# Designing an antibody against an archaeal TATA-box-binding protein

Target, TATA-box-binding protein from a Hadesarchaea archaeon (possibly a single domain): MVVSVTYEGTKFNLEKLATIDGTRYDSENFPGVVYKSELPRAAFLIFSSGKMNCVGVKSIEDAKLAIKRLTRKLRPAW

Starting antibody Fv, numbered sequentially along each chain: VH: QVQLVQSGAEVKKPGSSVKVSCKASGGTFSRNEFSWVRQAPGQGLEWMGSIIIRYDKTNYAQKFQGRVTITADESTSTAYMELSSLRSEDTAVYYCARSFFNWLLHWGQGTLVTVSS VL: DIQMTQSPSSVSASVGDRVTITCRASQGDLVFFNWYQQKPGKAPKLLIYAQSELYSGVPSRFSGSGSGTDFTLTISSLQPEDFATYYCQQNKPPVTFGQGTKVEIK

Co-folded model of the target and the binder:
């Protein structure tokens, strides 16, 4: 399942985001951060524009939970 | 933009080895991940493995484990793929690609390796 | 390992046609799906990554969609330069590609 969310008017600081465990980022090579969640199992692709794509979730409820948990981790990077 | 230039075509005998080079320009070599993909004549794409240079971490497809070695030389900005114990079914075009999380972002021109007796 | 099955194997189409290529994965577990274009004698080029993201410099007539194990590449109005072979790919090691779909002039 793929869920896409965009936070209007919000920009992410990808360098700060990349300090979070489980992220993969290299601004020279790719414009987004990859983050892998274990509970629930999901993978995210996150752009500085505020867009994020969540893949691998089995239900909309799991997607909402994964996004909510990730959003909490992202708040310092806003 | 990153550019990738590969070594020239090679003709090899069965049982020998080939080492294909992939010289990168444009960007910071040590920050790169490189992937190697081959394509037999008239066939599809087959992933062989990758290297993340910063961590000196390699991953190999199980099919090639034990026969393939992927390395990088930072002083020459060059990635290498060596395939040993060559067989006729190893005849293919070998591509390097600059990748990130196995997205194959930029590709070299390819190197034809022909294995014939 | 995740097997990738493309359909159709070939498409005969005219300039201006809408072309749809599908890819099915044997498993839907935590993978990004990507699309590449390859012209004869040339290296592949990335078109679409992470199911639906258009890679830099790729014309907007290309789009990707899908969910679960089923993914689609669409060319909204085929141009002469779009006659090529298209491959889907999943990026979880071991990385695997679909068998390819050749788009030919009718």
């Amino acid at each position: 399942m793929v869920v896409s969310v965009t936070y209007e008017g919000t920009k992410f600081n990808l360098e700060k985001l990349a300090t979070i465990d489980g992220t993969r980022y290299d601004s020279e090579n790719f414009p987004g951060v990859v983050y892998k969640s274990e509970l629930p199992r999901a993978a995210f692709l996150i752009f500085s524009s505020g867009k994020m794509n969540c893949v691998g979730v089995k239900s909309i409820e799991d997607a909402k939970l994964a996004i909510k948990r990730l959003t909490r981790k992202l708040r310092p990077a806003w | 933009q990153v550019q990738l230039v590969q070594s020239g075509a090679e003709v090899k005998k069965p049982g020998s080895s080939v080492k294909v080079s992939c010289k990168a320009s444009g960007g910071t070599f040590s920050r790169n991940e490189f992937s190697w993909v081959r394509q037999a004549p008239g066939q599809g794409l087959e992933w062989m493995g990758s290297i993340i240079i910063r961590y000196d971490k390699t991953n190999y497809a199980q099919k090639f484990q034990g026969r393939v070695t992927i390395t990088a030389d930072e002083s020459t900005s060059t990635a290498y793929m060596e395939l040993s114990s060559l067989r006729s079914e190893d005849t293919a075009v070998y591509y390097c690609a600059r990748s990130f999380f196995n997205w194959l972002l930029h590709w070299g021109q390819g190197t034809l390796v022909t294995v014939s007796s | 390992d995740i097997q990738m099955t493309q359909s159709p194997s070939s498409v005969s189409a005219s300039v201006g046609d809408r072309v749809t290529i599908t890819c099915r994965a044997s498993q839907g577990d935590l993978v990004f799906f990507n699309w590449y274009q390859q012209k004869p004698g040339k290296a592949p080029k990335l078109l679409i990554y992470a199911q639906s993201e258009l890679y830099s410099g790729v014309p907007s007539r290309f789009s990707g969609s899908g969910s679960g194990t089923d993914f689609t590449l669409t060319i909204s109005s085929l141009q002469p330069e779009d006659f090529a072979t298209y491959y889907c790919q999943q990026n979880k090691p071991p990385v695997t590609f679909g068998q390819g779909t050749k788009v030919e002039i009718k």

Every structure and binding outcome here is a computed prediction, not a measurement.

1. VH F100 lies against target R24, Y25, D26 and F30, and VL F32 against target A43, L45 and V55. If we make VH F100K and VL F32W, do we lose predicted affinity? Yes, it falls sharply, and the starting design remains the running best. The lysine only grazes target R24 and D26, while the tryptophan gives up L45 but reaches F44 and hydrogen-bonds to N53. Losing the broad ring contact at VH 100 is a plausible cause.

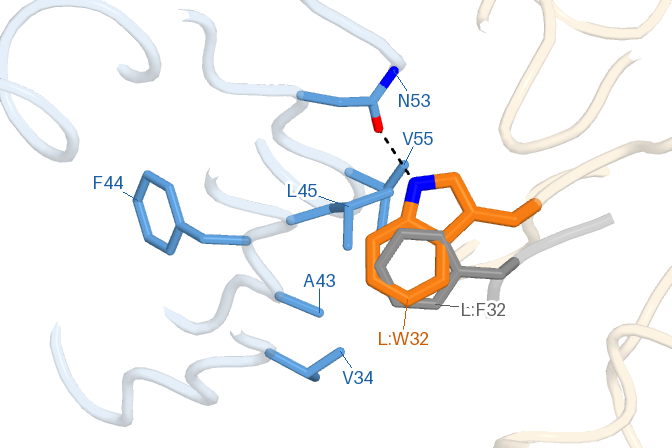
VL F32W with target A43, F44, L45, N53 and V55, showing the old side chain in gray, the new in orange and the target in blue. Only one of the repeated predictions is pictured each time, with dashes for its possible hydrogen bonds; a bond that most other predictions lack is treated as absent in the text.

2. VH E33 forms a salt bridge with target R24, which VH F100 also touches. Does a variant with VH E33G and F100L retain, exceed or fall short of the running best's predicted binding? It falls far short. The variant cannot be placed reliably on the target, so its contacts are unknown. Removing both a charge pair and a ring may leave this patch poorly held.

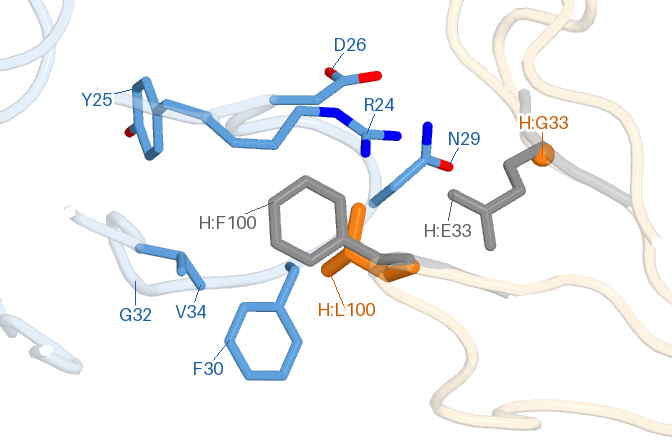
VH E33G and F100L, overlaid on the earlier design's pose, near target R24, Y25, D26 and F30.

3. VH F101 rests on target R24, V34 and K36, and VL L30 on target R41 and A42. What do VH F101I and VL L30F do to predicted affinity? Nothing meaningful, and neither is adopted. The isoleucine keeps target R24 and V34 but loses K36, and the phenylalanine only brushes R41. A smaller hydrophobic residue may be enough at VH 101.

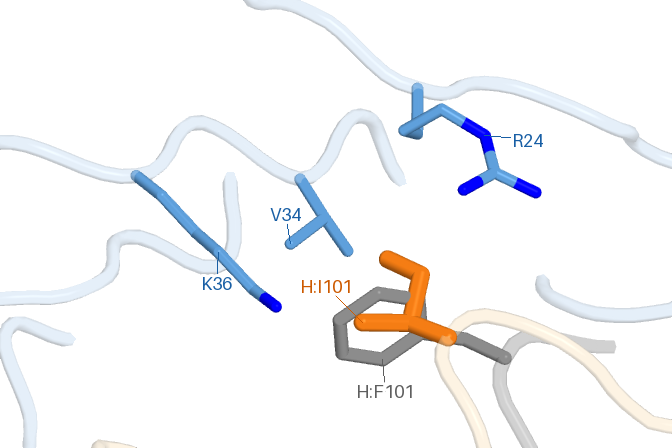
VH F101I with target R24, V34 and K36.

4. In CDR-L2, VL Q51 touches target V2, while VL E53 meets target F47, pairs with K51 and hydrogen-bonds to N53. If we make VL Q51I and E53I, do we lose predicted affinity? Yes, it falls. VL I51 loses target V2, and VL I53 keeps only a nonpolar contact with target N53. Isoleucine can form neither a salt bridge nor a side-chain hydrogen bond, which probably contributes.

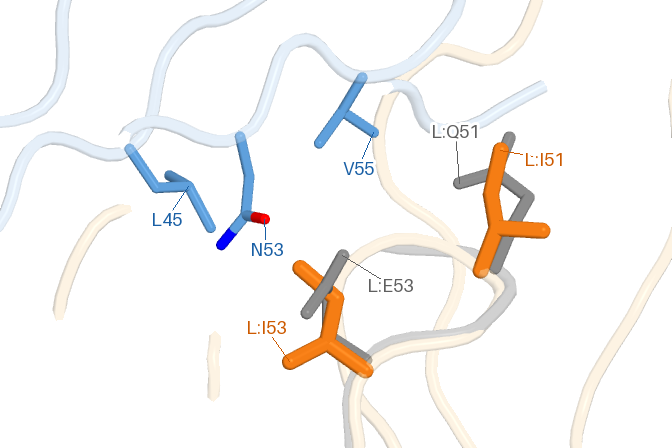
VL Q51I and E53I, with the old binder overlaid on the new pose, near target L45, N53 and V55.

5. VL F32 covers a hydrophobic patch on the target's strands, and VL E53 reaches target K51 and N53. Does a variant with VL F32V and E53D retain, exceed or fall short of the running best's predicted binding? It falls far short, and no dependable pose emerges. Both side chains are shorter, so valine may underfill the patch, and aspartate may miss its partners despite keeping the charge.

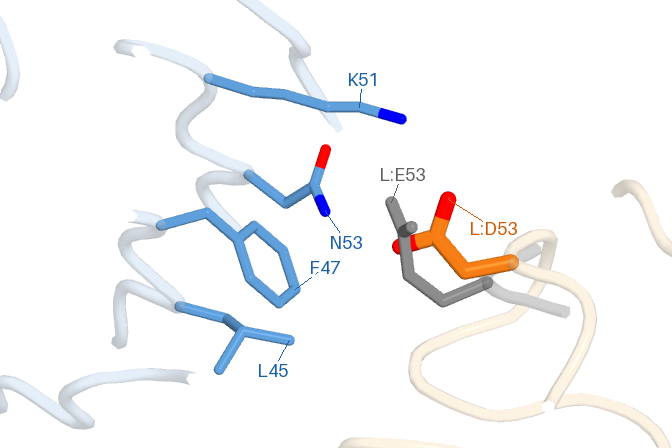
VL E53D, overlaid on the earlier design's pose, near target L45, F47, K51 and N53.

6. VH I53 has no steady contact with the target, and VL L30 leans on target R41 and A42. What do VH I53V and VL L30G do to predicted affinity? They raise it, and this variant becomes the running best. VH V53 still makes no steady contact, but the backbone of VL G30 hydrogen-bonds to target K36 and G56. Neighboring VL D29 switches its salt bridge from target R41 to K58. Glycine probably lets CDR-L1 settle closer.

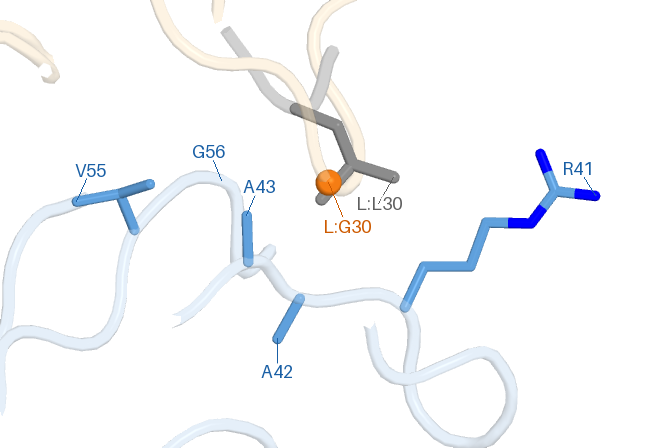
VL L30G with target R41, A42, A43, V55 and G56.

7. VL G28 grazes target G56, and the framework residue VL Y49 sits against target F30 and L45. If we make VL G28M and Y49W, do we lose predicted affinity? Yes, a great deal. The methionine brushes several target residues, and the tryptophan adds target P31 and F47. These contacts do not explain the drop, though the extra bulk may fit poorly.

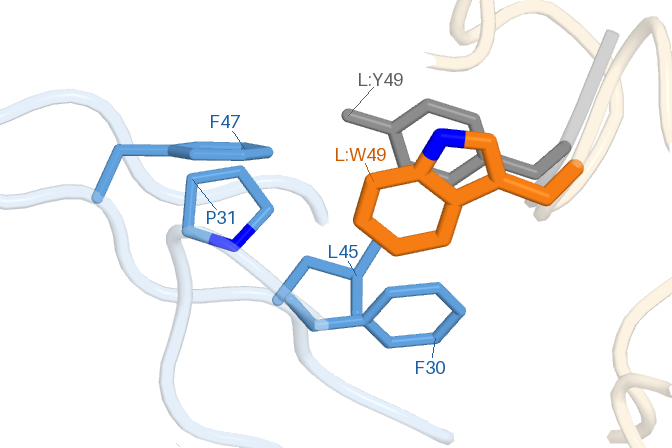
VL Y49W with target F30, P31, L45 and F47.

8. VL V31 lightly touches target V55 and G56, and VL S52 just reaches target V2. Does a variant with VL V31I and S52I retain, exceed or fall short of the running best's predicted binding? It exceeds it, and both substitutions are carried forward. VL I31 remains peripheral, while VL I52 now packs against target V2. That hydrophobic pairing is the likelier source of the gain, although it is not tested alone.

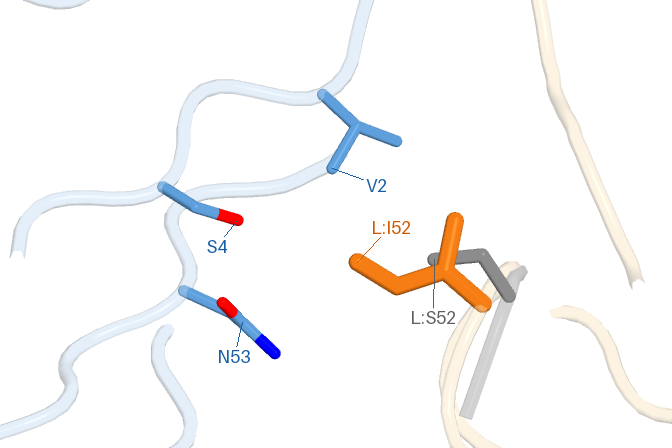
VL S52I with target V2, S4 and N53.

9. VL G28 still skims target G56, and VL Q51 now contacts target V2 and V55. What do VL G28S and Q51E do to predicted affinity? They lower it. The serine adds no contact, and the glutamate loses target V55. A charge beside two valines may be unfavorable, or CDR-L1 may need the flexibility of glycine.

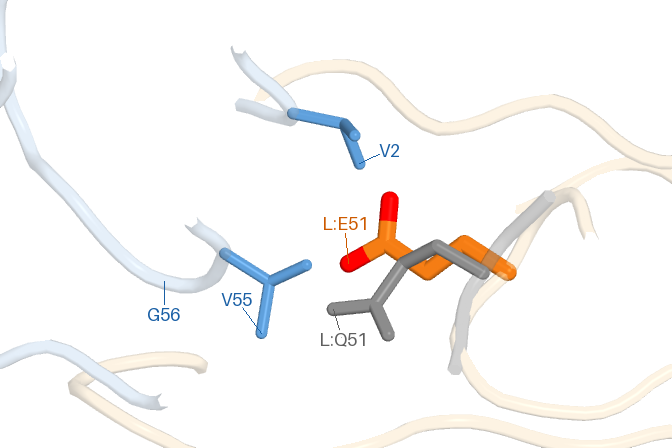
VL Q51E with target V2, V55 and G56.

10. VH E33 now only grazes target R24, while VH F100 spans target R24, Y25, D26, F30 and V34. If we make VH E33Y and F100V, do we lose predicted affinity? Yes, it falls steeply. The tyrosine finds no steady partner, and the valine gains target N29 but loses R24, Y25 and V34. All three variants replacing VH F100 fare badly, suggesting that the ring matters, though each carries a second substitution.

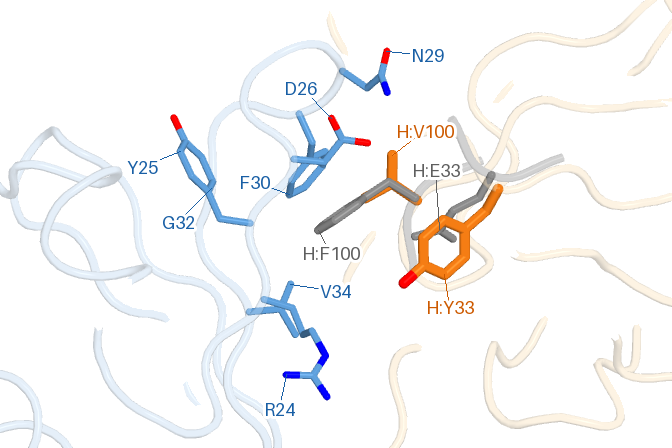
VH E33Y and F100V with target R24, Y25, D26, N29, F30 and V34.

11. VH G27 sits at the fringe of target E28, and VL I31 at that of target V55 and G56. Does a variant with VH G27L and VL I31Y retain, exceed or fall short of the running best's predicted binding? It falls far short. The leucine adds nothing, while the tyrosine contacts target K36, R41 and A43 and hydrogen-bonds to R41. However, VH F100 loses target Y25 and D26, and VH L105 loses target F30. The new contacts may come at the cost of CDR-H3's fit.

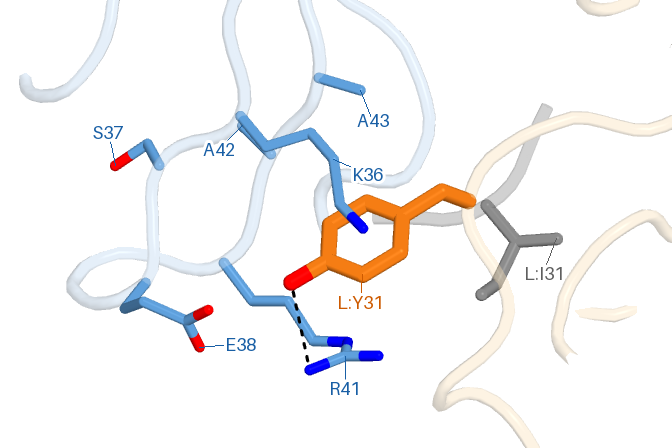
VL I31Y with target K36, R41 and A43.

12. VH W103 touches target F30 and V34, and VL K92, which started near the like-charged target R41, has no steady partner. What do VH W103F and VL K92E do to predicted affinity? They raise it, giving a new running best. The phenylalanine keeps only target F30, and the glutamate forms a salt bridge with target K36. The charge reversal probably helps on this positive part of the target.

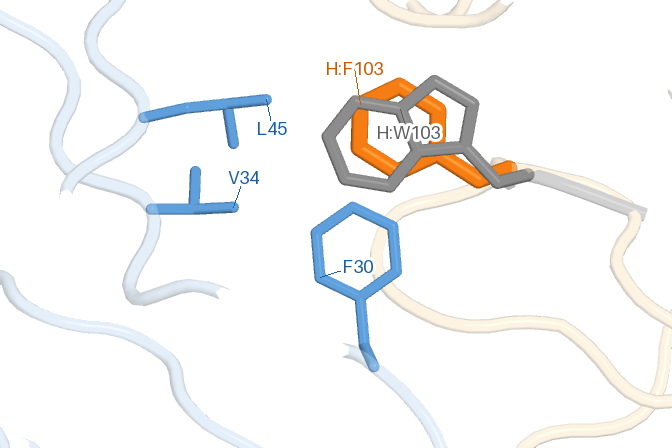
VH W103F with target F30, V34 and L45.

13. VH N32 hydrogen-bonds to target N29, and the backbone of VL G30 to target K36 and G56. If we make VH N32L and VL G30A, do we lose predicted affinity? Yes, it falls. All these hydrogen bonds disappear, as does the salt bridge from VL D29 to target K58. Leucine lacks asparagine's polar group, and even a methyl at VL 30 may prevent the close approach that glycine allows.

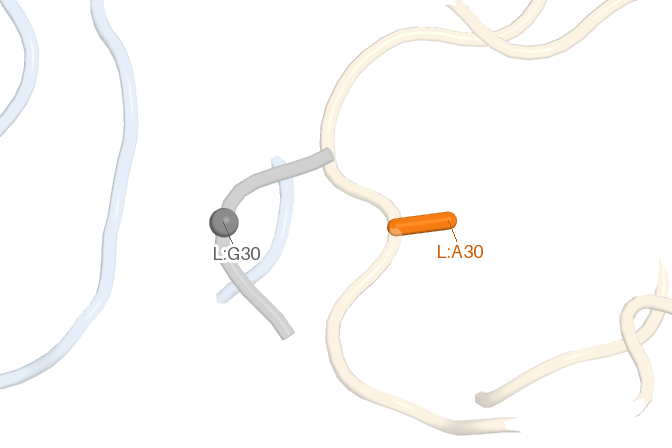
VL G30A, with the old binder overlaid on the new pose and no target residue close enough to draw.

14. VH R98 packs against and hydrogen-bonds to target N29, and VL Y49 rests on target F30 and L45. Does a variant with VH R98H and VL Y49G retain, exceed or fall short of the running best's predicted binding? It falls short. Histidine preserves both interactions with target N29, whereas glycine makes no steady contact. The missing tyrosine ring is therefore the likelier cause.

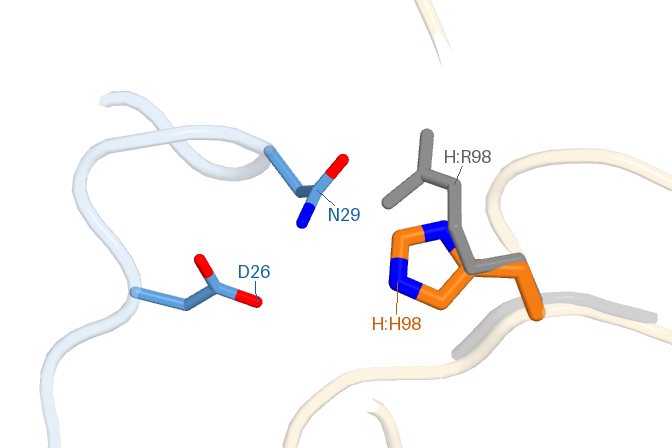
VH R98H with target D26 and N29.

15. VH T28 hydrogen-bonds to target E28 through backbone and side chain, and VH R98 engages target N29. What do VH T28H and R98T do to predicted affinity? It holds steady, and the running best stays. Histidine keeps both bonds and adds packing against target E28, while threonine loses target N29. Either the arginine contributes little or the two effects cancel.

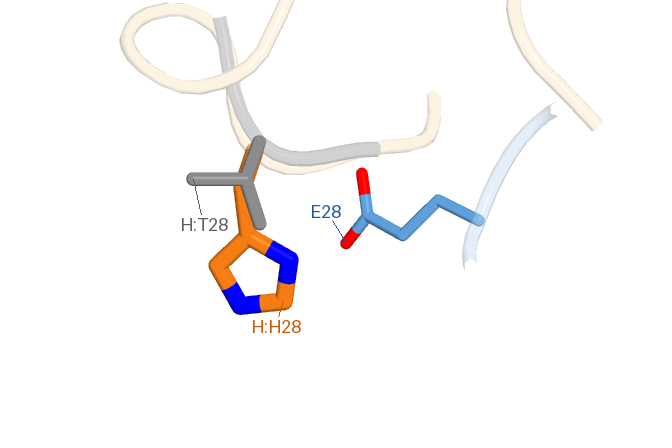
VH T28H with target E28.

The best design overall is variant 12, predicted to bind far better than the start, with a confidently modelled interface. It carries VH I53V and W103F, and VL L30G, V31I, S52I and K92E.

Its sequence: VH: QVQLVQSGAEVKKPGSSVKVSCKASGGTFSRNEFSWVRQAPGQGLEWMGSIIVRYDKTNYAQKFQGRVTITADESTSTAYMELSSLRSEDTAVYYCARSFFNFLLHWGQGTLVTVSS VL: DIQMTQSPSSVSASVGDRVTITCRASQGDGIFFNWYQQKPGKAPKLLIYAQIELYSGVPSRFSGSGSGTDFTLTISSLQPEDFATYYCQQNEPPVTFGQGTKVEIK

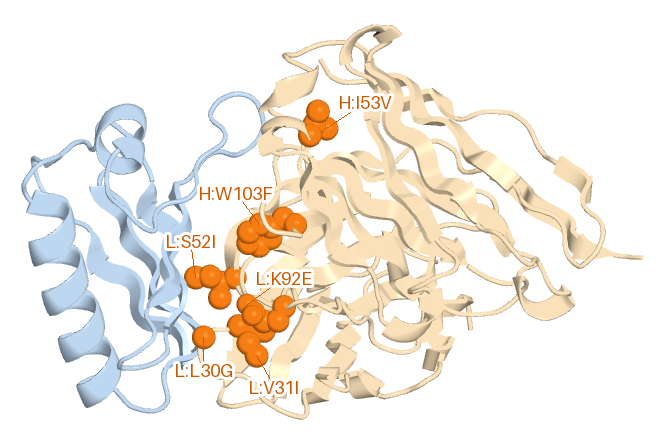
The final complex, with the target pale blue, the binder pale orange and side chains that differ from the start as orange spheres.

Because substitutions come in pairs, each position's role is an inference. The predictions favor an aromatic core: VH F100 across target R24, Y25, D26, F30 and V34, VL F32 on target A43, L45 and V55, and VL Y49 on target F30 and L45. Around it, they favor hydrophobic residues at VH 101, VH 103 and VL 52, and a neutral glutamine at VL 51.

The favored acidic residues are VL D29, E53 and E92, facing target K58, K51 and K36 respectively. Glycine at VL 30 appears to allow backbone hydrogen bonds, while polar residues at VH 28, 31 and 32 suit the target loop from D26 to N29.

The predictions argue against replacing the three core rings, even with tryptophan at VL 32 or 49, against shortening or neutralizing VL E53, and against adding bulk at VL 28 or a ring at VL 31. Extra contacts alone do not ensure better predicted binding.